# Side-chain requirements of a nanobody interface with a GWxTD domain-containing protein

The chemical problem at this site was to cover exposed hydrophobic side chains while accommodating the charged and polar groups among them. The surface, assembled from helices, strands and loops, belonged to a GWxTD domain-containing protein from a Gemmatimonadota bacterium, and the binder was a nanobody of 118 residues. All structures and outcomes described here were computed, and none was measured experimentally.

Target sequence: MKQRVARALLVLSALSRAAAAQRQVSQVRDRFADLPEARLDSLYGPLLYLMHPDERGVYPALSVSGKRDYLRRFWARRDPSPTTPQNEVEDGFYARVSEANRRFHEGGAGAIPGWRTDRGRIFISYGPPDDVLSRPQLGPTLPYEVWKYTRGRGRTVRKFCFVDLTRFGNYVLVYAADAAEASQPSWRQLLGREAYEQVLRF

Starting nanobody: QVQLQESGGGLVQAGGSLRLSCAGSGRISDIRIAAWFRQAPGKEREFVSSISLSDGSTVYRDSVKGRFTIARDNAANAVYLQMNSLKPEDTAVYYCAAYDRMERYLYWGQGTQVTVSS

Here is the predicted structure of the unmutated complex.
Amino acid sequence: MKQRVARALLVLSALSRAAAAQRQVSQVRDRFADLPEARLDSLYGPLLYLMHPDERGVYPALSVSGKRDYLRRFWARRDPSPTTPQNEVEDGFYARVSEANRRFHEGGAGAIPGWRTDRGRIFISYGPPDDVLSRPQLGPTLPYEVWKYTRGRGRTVRKFCFVDLTRFGNYVLVYAADAAEASQPSWRQLLGREAYEQVLRF
Amino acid sequence: QVQLQESGGGLVQAGGSLRLSCAGSGRISDIRIAAWFRQAPGKEREFVSSISLSDGSTVYRDSVKGRFTIARDNAANAVYLQMNSLKPEDTAVYYCAAYDRMERYLYWGQGTQVTVSS
Repeated sequence: MKQRVARALLVLSALSRAAAAQRQVSQVRDRFADLPEARLDSLYGPLLYLMHPDERGVYPALSVSGKRDYLRRFWARRDPSPTTPQNEVEDGFYARVSEANRRFHEGGAGAIPGWRTDRGRIFISYGPPDDVLSRPQLGPTLPYEVWKYTRGRGRTVRKFCFVDLTRFGNYVLVYAADAAEASQPSWRQLLGREAYEQVLRF
Repeated sequence: QVQLQESGGGLVQAGGSLRLSCAGSGRISDIRIAAWFRQAPGKEREFVSSISLSDGSTVYRDSVKGRFTIARDNAANAVYLQMNSLKPEDTAVYYCAAYDRMERYLYWGQGTQVTVSS
């Protein structure tokens, strides 16, 4: 939770450079105009990863026009240059949602969209990893994947280990090297010594 | 909160059968995956079998394929592991695990001892 908020704030600070370029375009682009309720709801769901706990619960009870206005205001609060038509924080976020849905969905059609999976959540929150360790074969250890985010300058290095509990691509986050995400109880026993030592070395 | 309780372990002769049960109690939000693991003395905990509670797909470690069957009992909020043709190397504490997607939490049972005598 707190790391997702910290990442959003860091992205927001980077967007001051984009504000000057966007002032050349006076039109306001509104991705929420004319969308049916189902489409608005699909754009709302992933925002739970950015919300403070006290923001939750308001949206579901709103009318369609209320939902549309809510989404506009949510992103307006996170746009450092409200006079420009493009909000790069919003655009970057939804690009990550779209990619997560493409890459990390589970259970076939109608099952679990990628943004709701553990890999999808981490991808949306942190972006693509800088390095990946992949062990897709079932052996003494269940298949697992480790995503590493290396520090640029002064940032904490982050690692996430996902285990495929069903061998059909149902990856569950079991280890996190960052306080924003919790490791599962007994995650070492779940992986076994060889695997968890590899995770820690990576 | 979810609590898992294993039962059905015991002492059995090689070639025999046992049926382990894993009953869930407490608040069940979105349990979609259940699994069995085992741990023999002095060894690492190892995967035995899993089931997707969404579509019923199952996975087994190679050494138990054809001998063990995982299945669900939706009415009882339970999973079981039928173990046939037991061998001494199957001796272990057997643990069930269940993943709650809503809480993002992997629950473990306390374990049940299975001892297979030669």

Residues were numbered sequentially along each chain, without an antibody numbering scheme. At the outset, the nanobody's CDR3 loop reached target I112, D118, R121, V172, Q184 and P185, while CDR1 and CDR2 met target L165 to F168. Framework residues added contacts with target L142, L190 and R193. Each round made replacements in the best nanobody so far, termed the template, and was judged against it.

## CDR3 and the adjacent loops

In round 1, Y105M in CDR3 left predicted affinity essentially unchanged. The tyrosine had rested on target P185, whereas methionine only grazed P185 and Q184. Aromatic rings stack well against proline, but this contact appeared dispensable, or was offset by the shifts seen in other contacts. The template was retained.

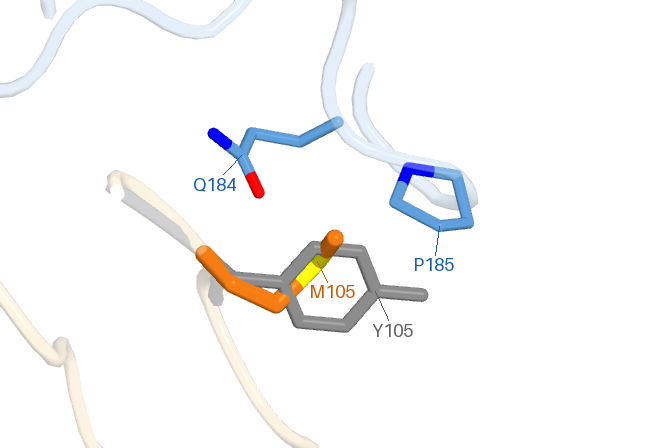
Y105M near target Q184 and P185, with the old side chain in gray, the new one in orange and target residues in blue. The close-ups each come from a single predicted structure, whose polar contacts are dashed; the text goes by what most predictions agree on, which may be fewer bonds.

Round 2 introduced S54I in CDR2, which was level with the template by the score and was not kept. Serine had made no stable contact, and isoleucine merely brushed target G110, probably burying too little surface to matter.

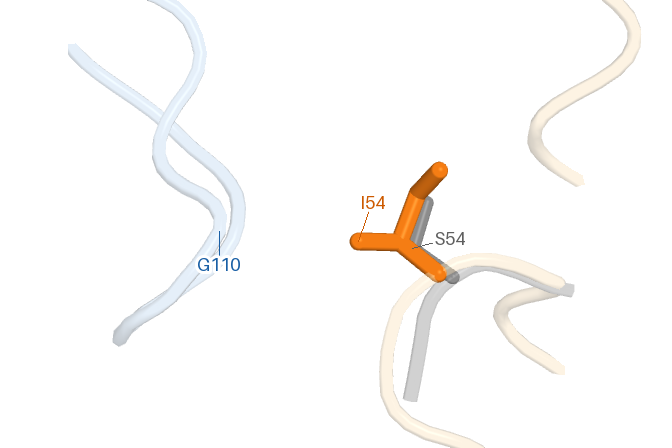
S54I beside target G110.

Round 3 combined R104L, Y105V and L106Y, and greatly underperformed in silico. In the template, R104 lay against target R121, Y105 covered P185, L106 touched Q184 and L190, and the backbones of residues 104 and 106 hydrogen-bonded to Q184. The variant could not be placed reliably on the target, so neither its contacts nor the responsible replacement could be identified.

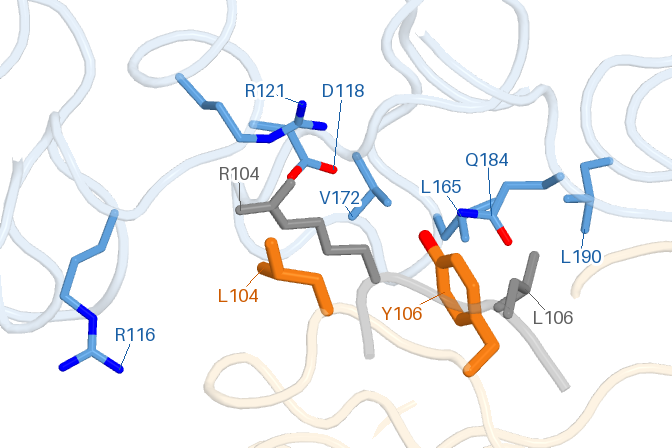
L106Y and R104L among target R116, D118, R121, L165, V172, Q184 and L190.

With I33T, R101S and R104K in round 4, predicted affinity was much lower. Threonine at 33 still met target T166 but no longer L165, and serine at 101 lost the arginine's contact with target I112. Lysine at 104 preserved the positive charge and the contacts with target R121 and Q184. Reduced nonpolar packing was a plausible cause, although a cost from lysine could not be excluded.

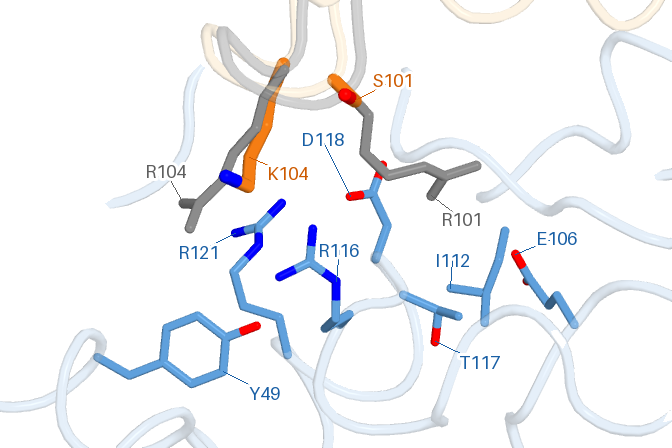
R104K and R101S with target E106, I112, R116, D118 and R121.

The round 5 variant, carrying S57T, R104N and Y105A, was far inferior by the score. Threonine at 57 maintained the contact with target F168. Asparagine at 104 still touched target R121, but the backbone hydrogen bond to Q184 disappeared, and alanine at 105 no longer reached P185. New contacts from binder R101 to target R116 and T117 evidently did not compensate for this loosening of CDR3.

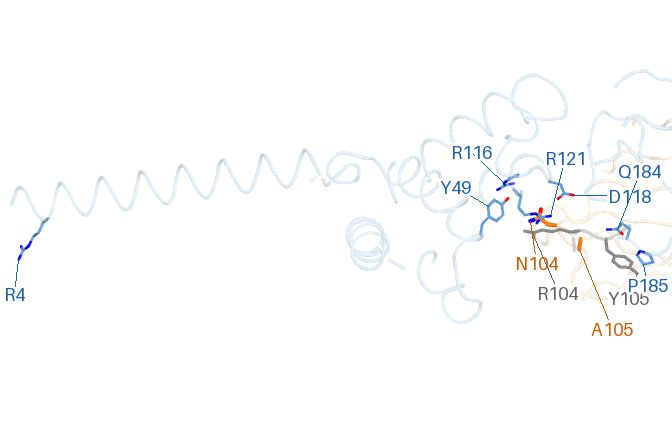
R104N and Y105A near target R116, D118, R121, Q184 and P185.

## The surface around target L165, V172 and D118

In round 6, S50F was predicted to bind far more weakly. The serine, in CDR2, had hydrogen-bonded to the backbone of target L165, and the phenylalanine variant yielded no dependable model of the complex. A large ring lacking a hydroxyl probably could not fit so close to the target's main chain.

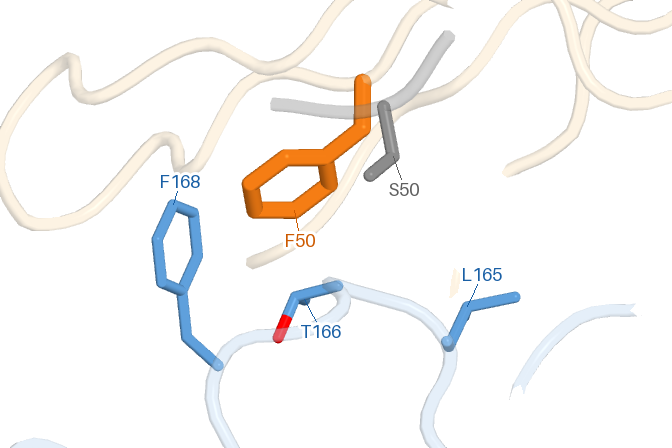
S50F facing target L165, T166 and F168.

Round 7 made I33L, R101H and R104H together, and predicted affinity fell steeply. Leucine at 33 and histidine at 101 kept their predecessors' partners. Histidine at 104 stayed on target R121, added R116 and T117, and hydrogen-bonded to D118, but the backbone bond to Q184 was lost. Binder Y105 also left target P185, and L106 left L190, suggesting that CDR3 had gained one footing at the expense of another.

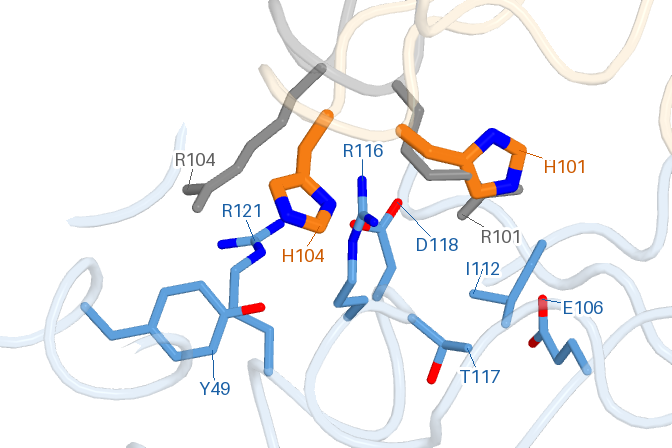
R104H and R101H with target I112, R116, T117, D118 and R121.

Y99M, the sole replacement of round 8, underperformed severely in silico. The tyrosine had served both chemistries of the site, hydrogen-bonding to target D118 and packing against V172. Methionine offered a nonpolar chain but neither ring nor hydroxyl, which may explain why no reliable binding arrangement emerged.

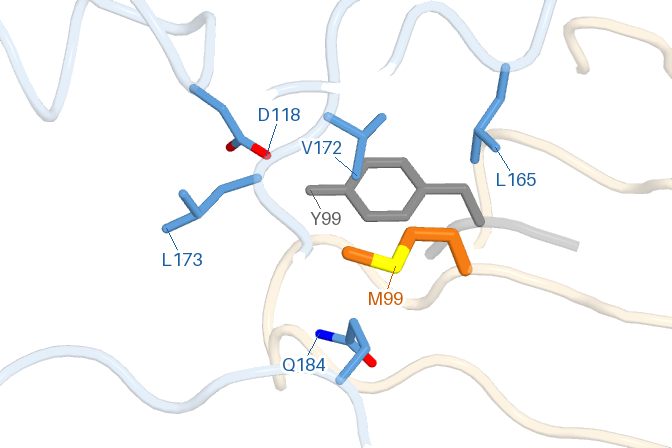
Y99M near target D118, L165, V172 and Q184.

Round 9 tested L106Y alone, and predicted affinity was again much lower. Leucine had fitted against target Q184 and L190, whereas the tyrosine variant had no trustworthy placement, perhaps because the ring was too bulky. This replacement could have sufficed for the loss in round 3, though that did not show its companions to be harmless.

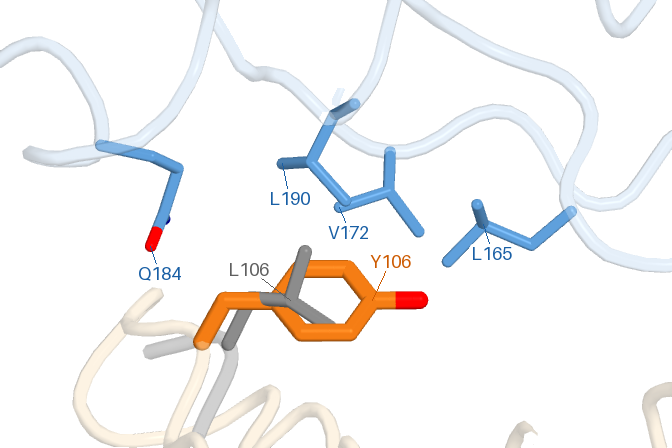
L106Y among target L165, V172, Q184 and L190.

In round 10, the combination of R32Y, M102G and L106I was predicted to bind more tightly and became the template. In CDR1, arginine at 32 had lacked a stable partner, while tyrosine packed against target I112. Isoleucine at 106 kept the packing and backbone bond to target Q184 and exchanged L190 for V172. Position 102 made no lasting contact before or after, although glycine may have eased the bend of the loop. Better coverage of hydrophobic surface was a reasonable inference, but no single replacement could be credited.

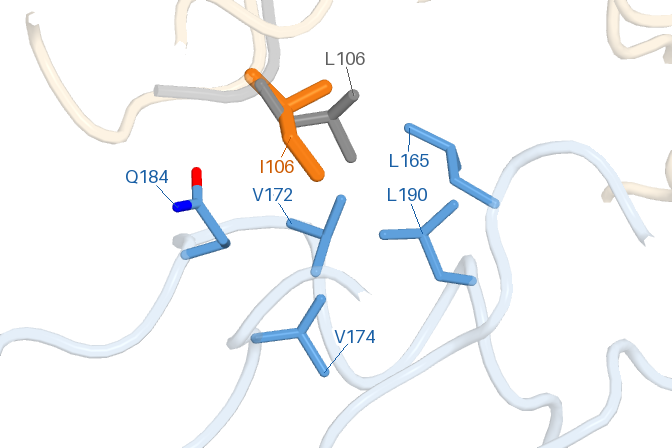
L106I among target L165, V172, V174, Q184 and L190.

## The polar surroundings of target F168, R121 and I112

V59A, in round 11, made no appreciable difference to predicted affinity and was not adopted. Valine had touched target R167, whereas alanine met F168, which binder S52 now also contacted. This part of CDR2 seemed able to redistribute its packing around a smaller side chain.

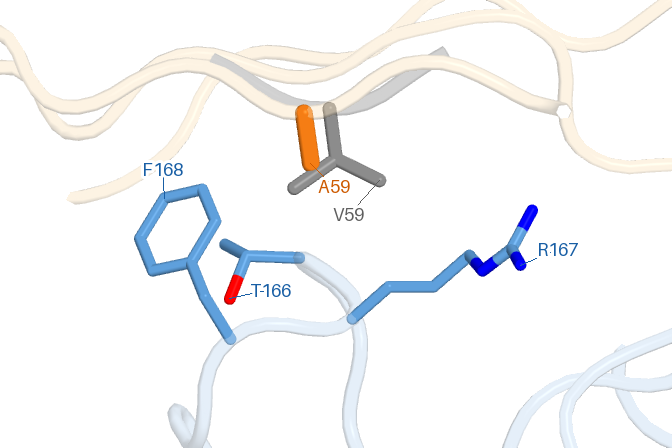
V59A beside target T166, R167 and F168.

Round 12 isolated R104M, which proved far inferior by the score. Methionine retained the packing on target R121 and the backbone bond to Q184 while removing a close approach of positive charges, so the contacts did not explain the loss. Arginines can stack despite their like charges, and a specific role for the guanidinium group would fit the poor results of the leucine, lysine, asparagine and histidine variants, although those carried other replacements.

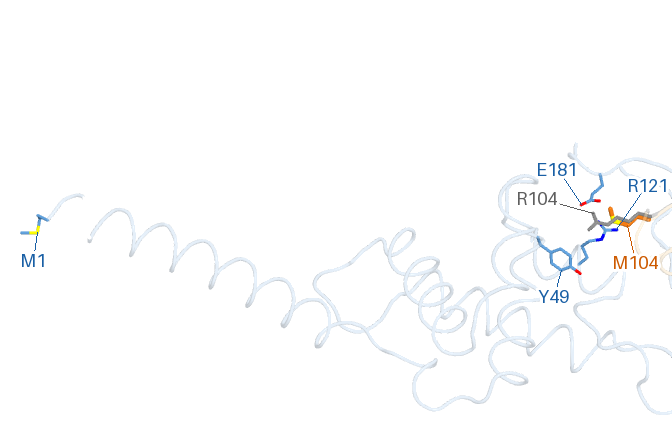
R104M with target M1, Y49, R121 and E181.

In round 13, Y99N was predicted to bind much more weakly. Tyrosine's contacts with target D118 and V172 gave way to a complex that could not be modelled with confidence. Asparagine can donate hydrogen bonds, but it was probably too short and polar to serve both partners.

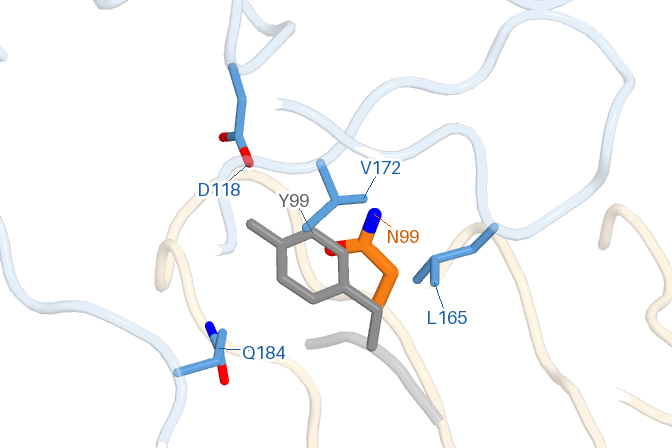
Y99N near target D118, L165, V172 and Q184.

Predicted affinity was lower with S52D in round 14. Serine had had no consistent partner, and aspartate formed a hydrogen bond to target N170. Elsewhere, binder E44 gained a salt bridge to target R193, but framework residues F37 and F47 lost their packing on target L165 and R167, respectively. That loss, or the cost of stripping water from a carboxylate, may have outweighed the new polar bonds.

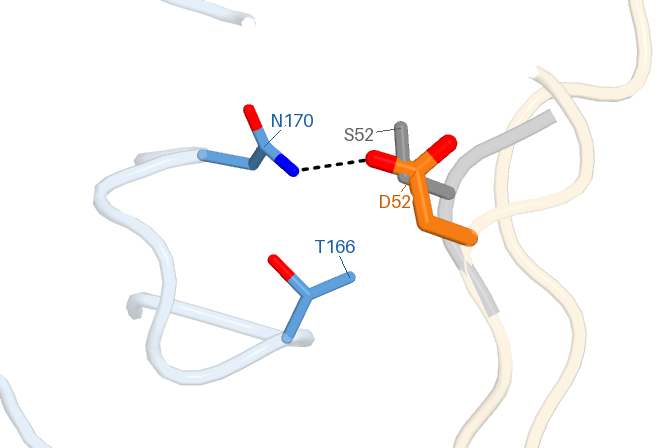
S52D beside target T166 and N170.

Round 15 introduced R101Y, which outperformed the template in silico and succeeded it. Arginine had packed on target I112 but lay near the like charge of R116. Tyrosine kept I112, added packing on T117 and hydrogen-bonded to E106 and N170, while binder Y32 gained a hydrogen bond to target R116. The benefit was attributable to this one replacement, and probably arose from a neutral ring whose hydroxyl found polar partners.

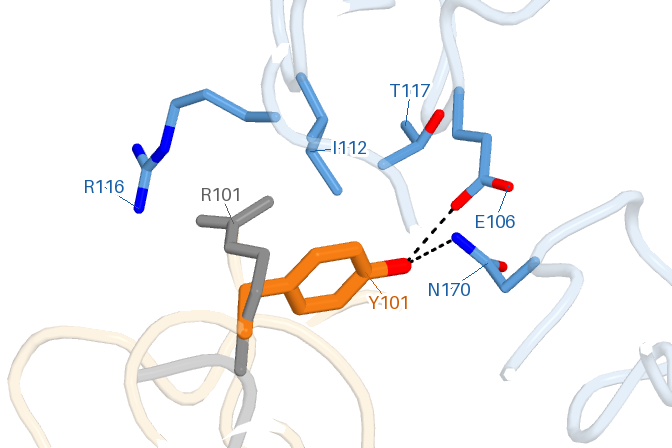
R101Y among target E106, I112, R116, T117 and N170.

In round 16, D55L in CDR2 was inferior by the score. Aspartate had no stable contact in this template, whereas leucine lay against target G107 and G108, and binder Y99 lost its packing on target D118. Glycines offer mostly polar backbone, presumably a poor return for placing a hydrophobic residue at the rim.

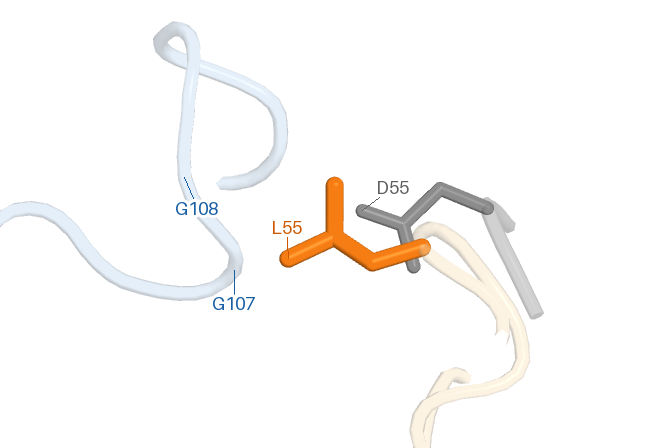
D55L against target G107 and G108.

Round 17 brought together V59L, Y99R and Y105T, and was predicted to bind far more weakly. Leucine at 59 kept valine's contacts with target R167 and F168. Arginine at 99 formed a salt bridge with target D118 and still touched V172, while threonine at 105 left P185 and only skimmed Q184. Binder D30 and Y32 also lost their polar bonds to target R116. The earlier results at position 99 cast suspicion on the loss of that tyrosine, although its share could not be separated here.

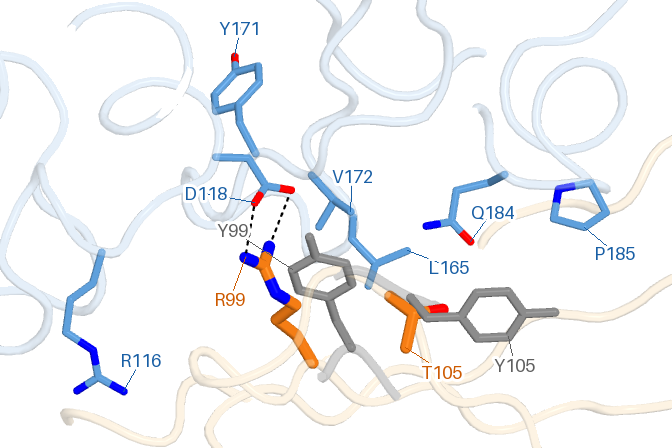
Y99R and Y105T with target R116, D118, V172, Q184 and P185.

Y105F, in round 18, matched the template in predicted affinity and was not taken up. Phenylalanine lay on target P185 as tyrosine had, suggesting that the hydroxyl contributed little.

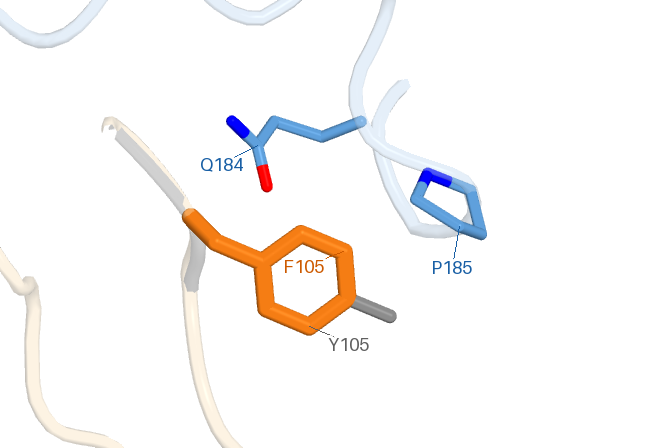
Y105F near target Q184 and P185.

## The assembled interface

The best design was the template from round 15, carrying R32Y, M102G, L106I and R101Y. It was far superior to the starting nanobody by the score, and its interface was modelled with confidence.

Final nanobody: QVQLQESGGGLVQAGGSLRLSCAGSGRISDIYIAAWFRQAPGKEREFVSSISLSDGSTVYRDSVKGRFTIARDNAANAVYLQMNSLKPEDTAVYYCAAYDYGERYIYWGQGTQVTVSS

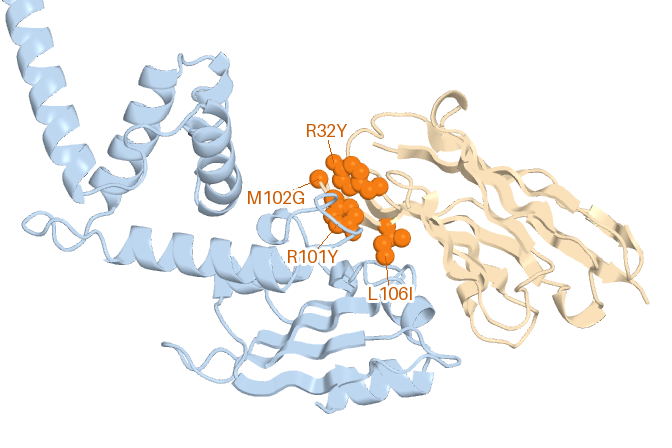
The whole final complex, with the target in pale blue, the binder in pale orange and side chains that differ from the start as orange spheres.

The predictions favored an interface carried by CDR3, with tyrosines placed where hydrophobic and polar target groups adjoined. Binder Y99 spanned target D118 and V172, and Y101 covered target I112 while bonding to E106 and N170. Position 104 favored arginine against target R121 despite the apparent repulsion, and position 106 suited a branched aliphatic residue, with both backbones bonded to target Q184.

In support, binder Y32 and D30 engaged target R116, a small serine at 50 bonded to the target backbone, and framework F37, F47 and W108 covered a surface including target L142, L165 and L190. Binder positions 54, 59 and 105 tolerated the single replacements tried.

The predictions disfavored giving up Y99 or R104, and placing bulky rings at 50 or 106, aspartate at 52 or leucine at 55. An added hydrogen bond or salt bridge was no guarantee of higher predicted affinity, and the variants that advanced extended the packing around target I112 while preserving the bonds to D118 and Q184.